User: The target is a histidine phosphatase family protein: MTALTLLIIRHAEKPDGDATGPGLTHKGKTDSKSLVISGWERAGAWTALFGSGMGGSDYPTPQAVYAADPDSTKDGSDPSRRPYETVLELAARIGLSRPDTSFAKGQEAPLVDALLRLSGTVLVAWEHKAIISDILPRLPVSNAGQLPTHWSGKRFDVVLRFDRAAGATDFEFAELYPCLMPGDSNKPLKSDPSDE

The starting minibinder is: MKKLTKKDIKEFKEYKEKDLKNLIVKDYSKEEIIDFAAKIANYFGLGAREDIDDELMGKIDKISKEELRKELSEILDKELKAVLKYQ

The two are predicted to dock like this:
């Protein structure tokens, strides 16, 4: 097995009542399945954190970026541009033409199979419930007892980090709280009430 | 997003009005009814599962299947309205 760092984030903020305003595409068109303005601000914060070369040892620059396919209509895909938009600018900043969207929500098994064959640093933007239910259980983790068992719908501000050393089969897990934006929390996901 | 035709809109509304009710008559579980509502939206290119989950957060155990159907119908109406506004 090669050395591999996986960084997993939820997509940035989505429409939530009148106060957030509408979702907007990167070209400024209204779209209910796109990020709201604060979500675009967070996408910019992710770009600065991961794309500047200044993120330190906790936030290395990725060589590959994955996002759930925004356009799939396969059963269970639940198409949304939000994961893609969350990392679109980051991908461009680090020299990728765009995020890799080869896998849709519902395809977490083949996604994980592909990720486990990679080396270096890889970032994944996904929907929070599918991260918990379908991605994390498929990762071999030495400290699995520290994995979150839920992800509150109010949290957009957490980085899940997984480090596999060369020659190892298991990842070591860490939950990180970059606290880049006003209102961000330094508390673990487990401290939040379960949404269901 | 694919542009919805008049036929698509008619089919969407028919699934929402008829097929959700049929699942209650056939005694499907609340989770199965929610899954079907998400599948209606998914089939028409409208990923609504996360939005459905947010709207229903903390409510599912407290409402009847008929109340759930009404909530899901309202959520699906919002999704359709949003798409048609900018289509």
């Amino acid at each position: 097995m090669t050395a591999l760092t996986l960084l997993i984030i939820r997509h940035a903020e989505k429409p939530d009542g009148d106060a957030t305003g509408p979702g907007l595409t990167h070209k400024g068109k209204t779209d209910s399945k796109s990020l709201v303005i604060s979500g675009w601000e967070r996408a910019g914060a992710w770009t600065a954190l991961f794309g500047s070369g200044m993120g330190g040892s906790d936030y290395p620059t990725p060589q590959a970026v994955y996002a759930a396919d925004p356009d799939s209509t396969k059963d269970g895909s639940d198409p949304s541009r939000r994961p893609y938009e969350t990392v679109l600018e980051l991908a461009a900043r680090i020299g990728l033409s765009r995020p890799d969207t080869s896998f849709a929500k519902g395809q977490e098994a083949p996604l994980v199979d592909a990720l486990l064959r990679l080396s270096g640093t890889v970032l994944v933007a996904w929907e929070h419930k599918a991260i918990i239910s379908d991605i994390l259980p498929r990762l071999p983790v030495s400290n699995a007892g520290q994995l979150p068992t839920h992800w509150s719908g109010k949290r957009f501000d957490v980085v899940l980090r997984f480090d596999r050393a060369a020659g190892a089969t298991d990842f070591e897990f860490a939950e990180l709280y970059p606290c880049l934006m006003p209102g961000d929390s330094n508390k673990p996901l487990k401290s939040d009430p379960s949404d269901e | 997003m694919k542009k919805l035709t008049k036929k698509d809109i008619k089919e969407f509304k028919e699934y929402k009005e008829k097929d959700l009710k049929n699942l209650i008559v056939k005694d499907y579980s609340k989770e199965e009814i929610i899954d079907f509502a998400a599948k209606i939206a998914n089939y028409f290119g409208l990923g609504a599962r996360e939005d459905i989950d947010d709207e229903l957060m903390g409510k599912i155990d407290k409402i009847s299947k008929e109340e759930l159907r009404k909530e899901l119908s309202e959520i699906l109406d919002k999704e359709l309205k949003a798409v048609l506004k900018y289509q």

Where do they meet?

Expert: Binder helix 3 faces target R10, H11, K14, R82 and K129. Helix 2, the following loop and helix 4 meet target loops around K33 and D78. All structures and binding effects here are computed, not measured.

User: What does G45N+D51W do?

Expert: Binder loop residue G45 grazes target T73 and P79, while D51 in helix 3 forms salt bridges with target K14, K33 and R82. The mutant ranks far worse, with no reliable pose. Tryptophan probably suits that positive cluster poorly, though either swap could be responsible.

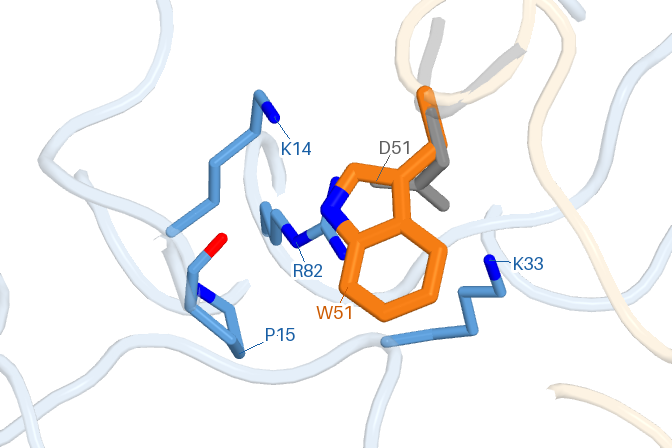
D51W is overlaid on the starting pose near target K14, K33 and R82, with the old side chain gray, the new orange and the target blue. The close-ups each come from a single predicted structure, whose polar contacts are dashed; the description keeps to bonds found in a majority of the models.

User: And E50K+D54A?

Expert: In helix 3, E50 pairs with target R10 and R82 and hydrogen-bonds to H11; binder D54 pairs with target K14. This ranks far worse and cannot be placed confidently. Losing both acids and pointing lysine at arginines likely spoils the charge match.

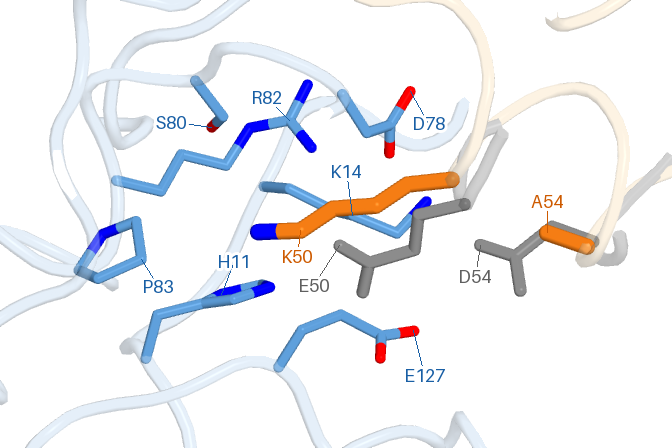
E50K+D54A is overlaid near target H11, K14 and R82.

User: What about E50K+D54M?

Expert: The same salt bridges are at stake, and the mutant again ranks far worse, its placement uncertain. Neither alanine nor methionine offers target K14 a charge, but the shared E50K could explain both results.

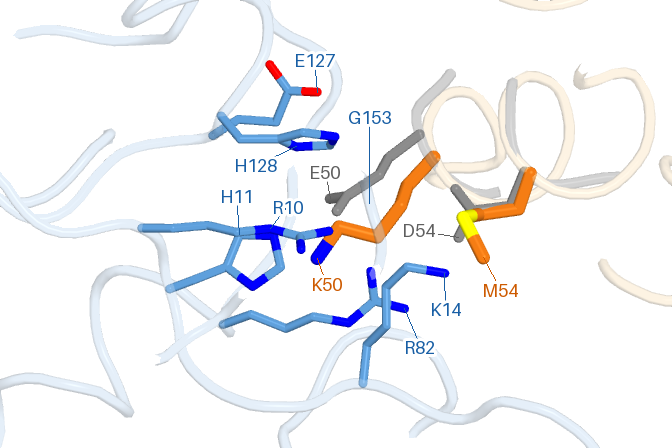
E50K+D54M is overlaid near target R10, K14 and R82.

User: How does K39E+E79M fare?

Expert: K39 in helix 2 pairs with target D75, and E79 in helix 4 with target K33. The mutant ranks far better and becomes the working design. Neither new residue keeps a steady contact, but the pose shifts. The binder's G45 and G47 backbones hydrogen-bond to target S32, and its N42 trades bonds to the target's T73, K74 and S77 backbones for one to K33. This reseating may explain the gain, which neither swap can claim alone.

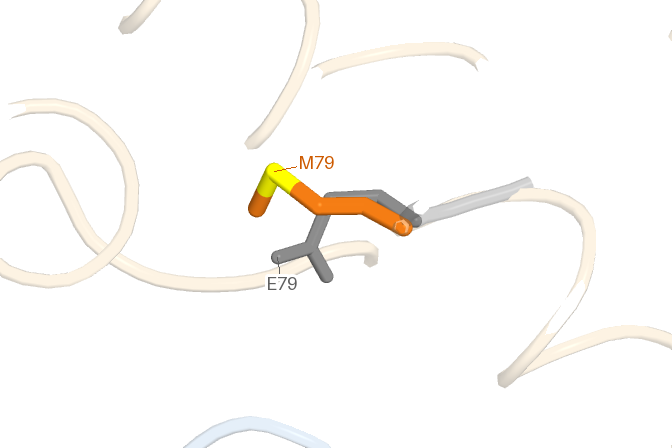
E79M is shown with the old binder overlaid on the new pose and no target residue close enough to draw.

User: What happens with E50D+E55R?

Expert: E50 now reaches target H128 as well as R10, H11 and R82; E55, also in helix 3, lies near target D16. The pair ranks far worse, without a dependable pose. Aspartate keeps the charge but may be too short, although E55R clouds that reading.

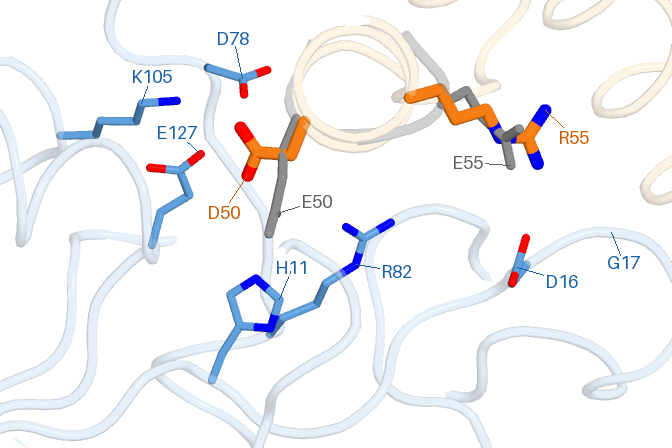
E50D+E55R is overlaid near target H11, D16 and R82.

User: And A48Q+E71I?

Expert: Loop residue A48 brushes target K33 and D78, while E71 in helix 4 has no lasting contact. This ranks better, and both swaps carry forward. Q48 rests against target K33 and hydrogen-bonds to D78, S80 and R82, and binder A82 and Y86 settle against target D18. These contacts may help, but I71 could contribute despite staying off the interface.

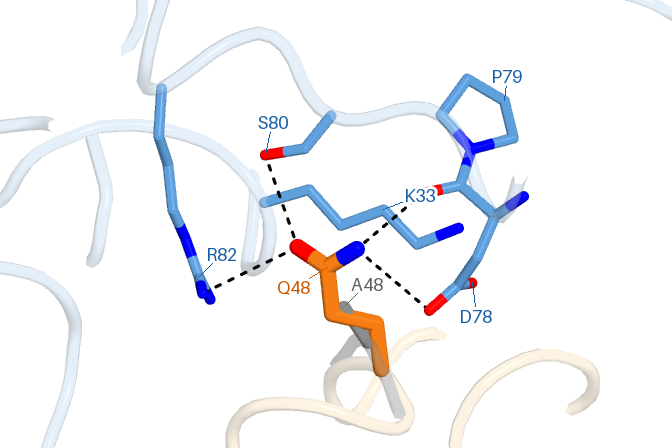
A48Q is shown with target K33, D78, S80 and R82.

User: What about D27N+Q48D?

Expert: Loop residue D27 has no steady target partner, while Q48 holds the hydrogen bonds just described. The result ranks far worse. N27 remains unengaged, D48 only skims target K33, S80 and R82, and binder K78 loses a salt bridge to target D16. A short acid may be unwelcome beside target D78.

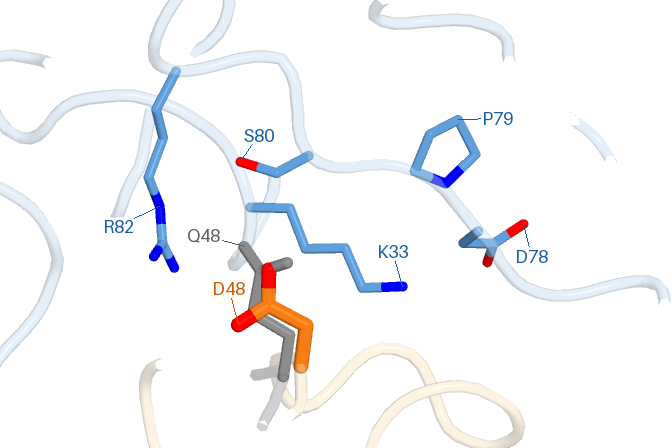
Q48D is shown with target K33, D78, S80 and R82.

User: And L23E+Q48D+D53E?

Expert: Besides Q48, this replaces L23 in helix 1, off the interface, and D53 in helix 3, paired with target K129. It ranks far worse, and no clear pose emerges. D48 is again a suspect, though the other swaps may contribute.

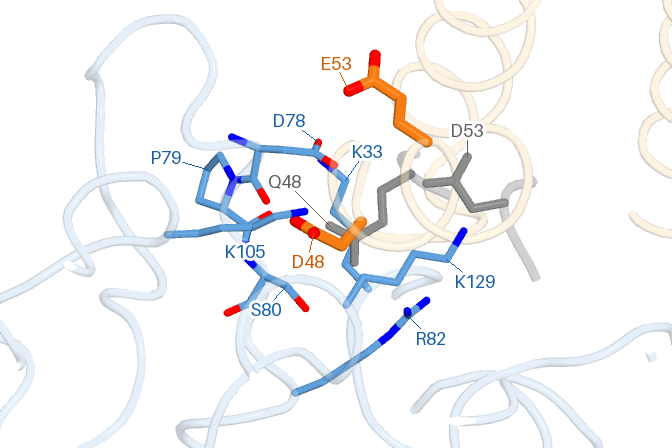
Q48D+D53E is overlaid near target D78, R82 and K129.

User: How about D54N+Y86V?

Expert: D54 now bridges target R10 and K14 and hydrogen-bonds to H128. Y86 in helix 4 lies against target D18, G21 and P22. The mutant ranks far worse, its position unresolved. Losing the charge, the broad aromatic surface or both could account for it.

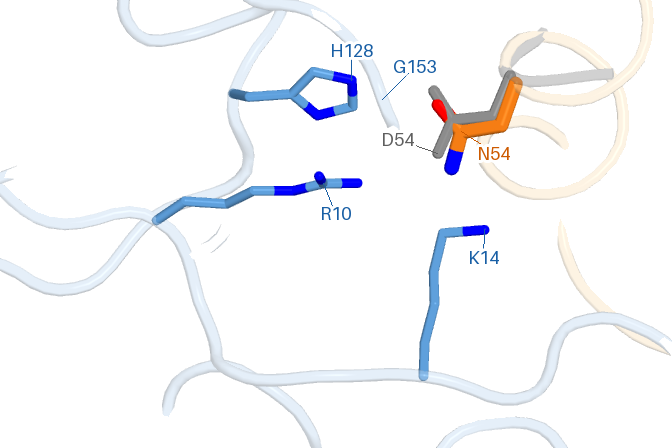
D54N is overlaid near target R10, K14 and H128.

User: What does G45T+K78Q do?

Expert: The G45 backbone bonds to target S32, and K78 in helix 4 pairs with target D16. Together the swaps rank far worse, leaving no trustworthy pose. Branched threonine may strain the loop, while glutamine cannot form the salt bridge.

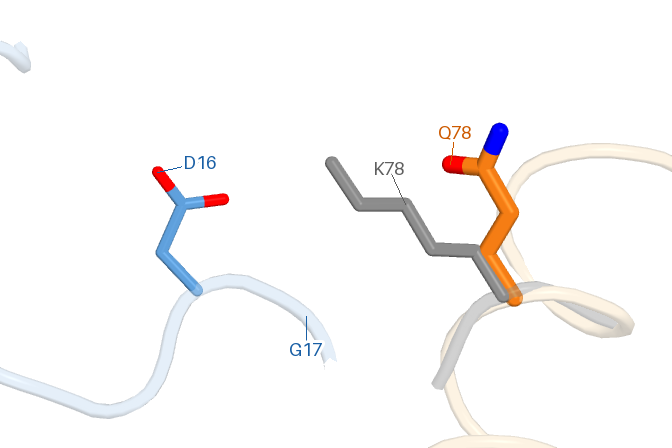
K78Q is overlaid near target D16 and G17.

User: And G47Y+Q48R?

Expert: In the same loop, the G47 backbone bonds to target S32, and Q48 to target D78, S80 and R82. This ranks far worse and has no convincing placement. The larger side chains might crowd the loop, and arginine might repel target K33 and R82.

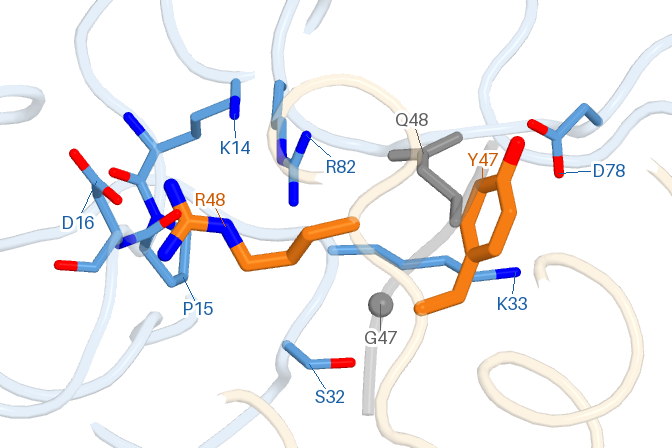
G47Y+Q48R is overlaid near target S32, K33 and R82.

User: What about R49M+D54S?

Expert: R49 in helix 3 bonds through its backbone to target D78, while D54 pairs with target R10 and K14. The ranking is far worse, the pose uncertain. Methionine could keep a backbone bond, so the lost acid seems the likelier cause.

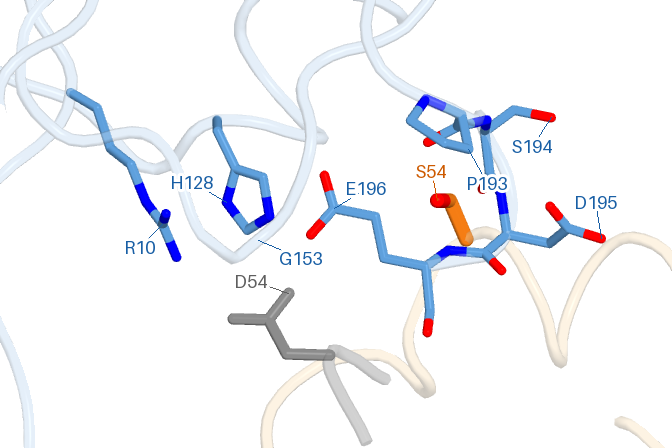
D54S is overlaid near target R10, H128 and G153.

User: How does L46Q+D51L fare?

Expert: Loop residue L46 grazes target S32, and D51 bridges target K14 and R82. It ranks far worse, without a settled pose. Leucine at 51 would plausibly leave those positive charges short of a partner.

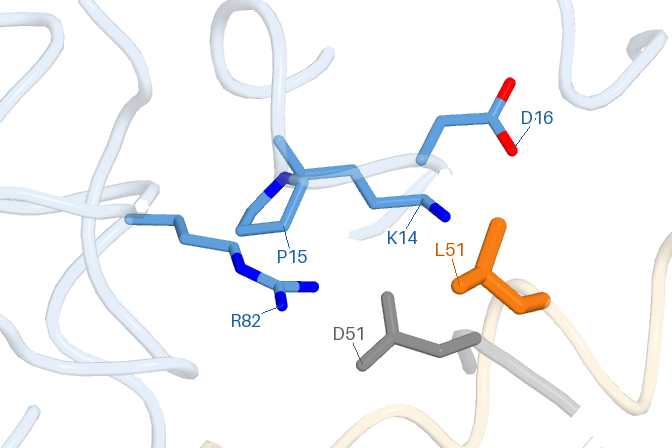
D51L is overlaid near target K14 and R82.

User: And Q48D+D53E?

Expert: Q48 bonds to target D78, S80 and R82, and D53 pairs with target K129. Even with binder L23 intact, the mutant ranks far worse and cannot be placed reliably. D53E never appears without Q48D, so its own effect is unknown.

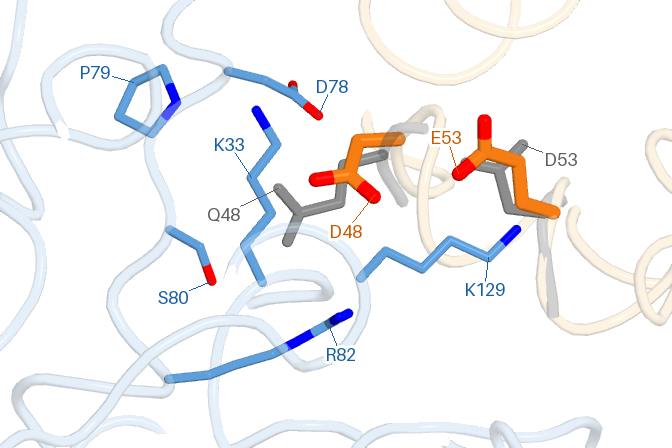
Q48D+D53E is overlaid near target K33, D78 and K129.

User: What happens with D51S+E55V+M57E?

Expert: D51 bridges target K14 and R82, E55 sits near target D16, and loop residue M57 leans on target D195 and E196. This combination ranks far worse, with its pose in doubt. It removes an acid facing bases and adds one beside acids, either of which may hurt.

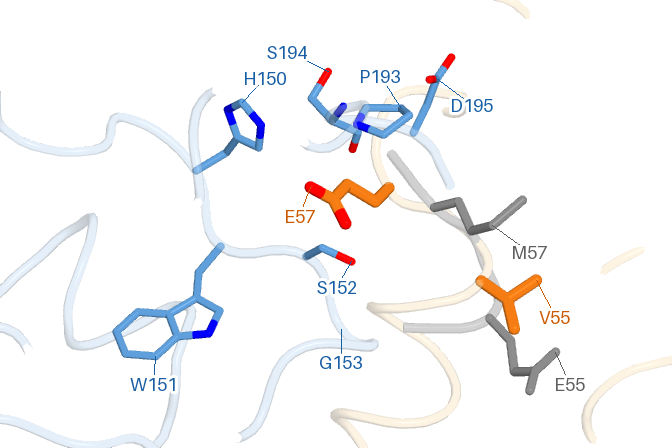
E55V+M57E is overlaid near target W151, G153 and D195.

User: And L46F+D51G?

Expert: L46 lightly contacts target S32, while D51 pairs with target K14 and R82. The mutant ranks far worse, lacking a credible placement. Every D51 replacement loses the charge, suggesting a common cause, though none is tested alone.

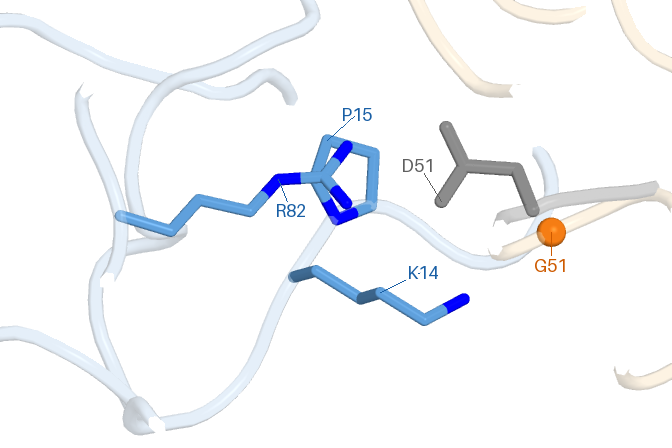
D51G is overlaid near target K14, P15 and R82.

User: What about E39K+Q48A+A82N?

Expert: E39 has no steady partner, Q48 holds its hydrogen bonds, and A82 in helix 4 rests on target G17 and D18. This ranks better and becomes the working design. K39 regains target D75, and binder N42 nestles against target K33 and P79. A48 and N82 make only glancing contact, while E50 loses target H128 and D54 loses target R10. The restored salt bridge may help, but the contacts do not fully explain the gain.

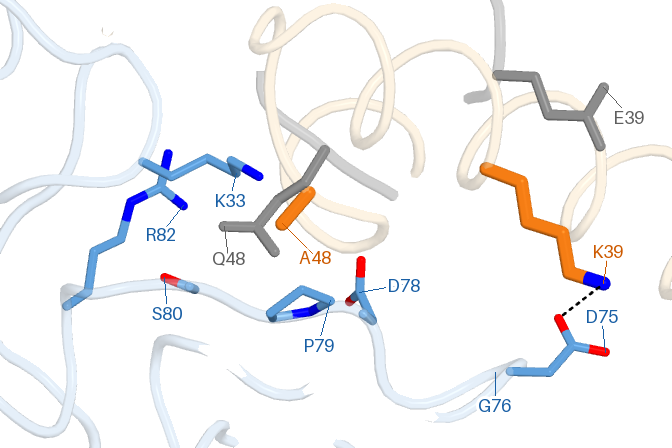
E39K+Q48A is shown with target K33, D75 and D78.

User: Which design is best overall, and what does this target want?

Expert: That last mutant ranks far better than the start, differs from it by E71I+E79M+A82N, and has a confidently predicted interface: MKKLTKKDIKEFKEYKEKDLKNLIVKDYSKEEIIDFAAKIANYFGLGAREDIDDELMGKIDKISKEELRKILSEILDKMLKNVLKYQ

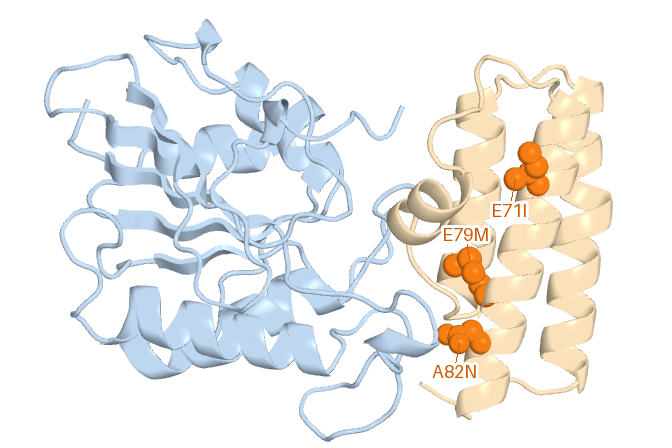
The final complex shows the target pale blue, the binder pale orange and side chains differing from the start as orange spheres.

The predictions favor an acidic face on binder helix 3: E50 for target R10 and R82, D51 for K14 and R82, D53 for K129, and D54 for K14. Around it, basic K39 and K85 meet target D75 and D18, the N42 amide bonds to target K33 and D78, and aromatic Y86 covers target P22. The binder loop appears to suit glycine at 45 and 47, and alanine or glutamine at 48.

They disfavor removing the acids at binder 50, 51 or 54, shortening E50, enlarging the loop glycines, and placing aspartate or arginine at 48. Because every mutant combines swaps, each preference is an inference.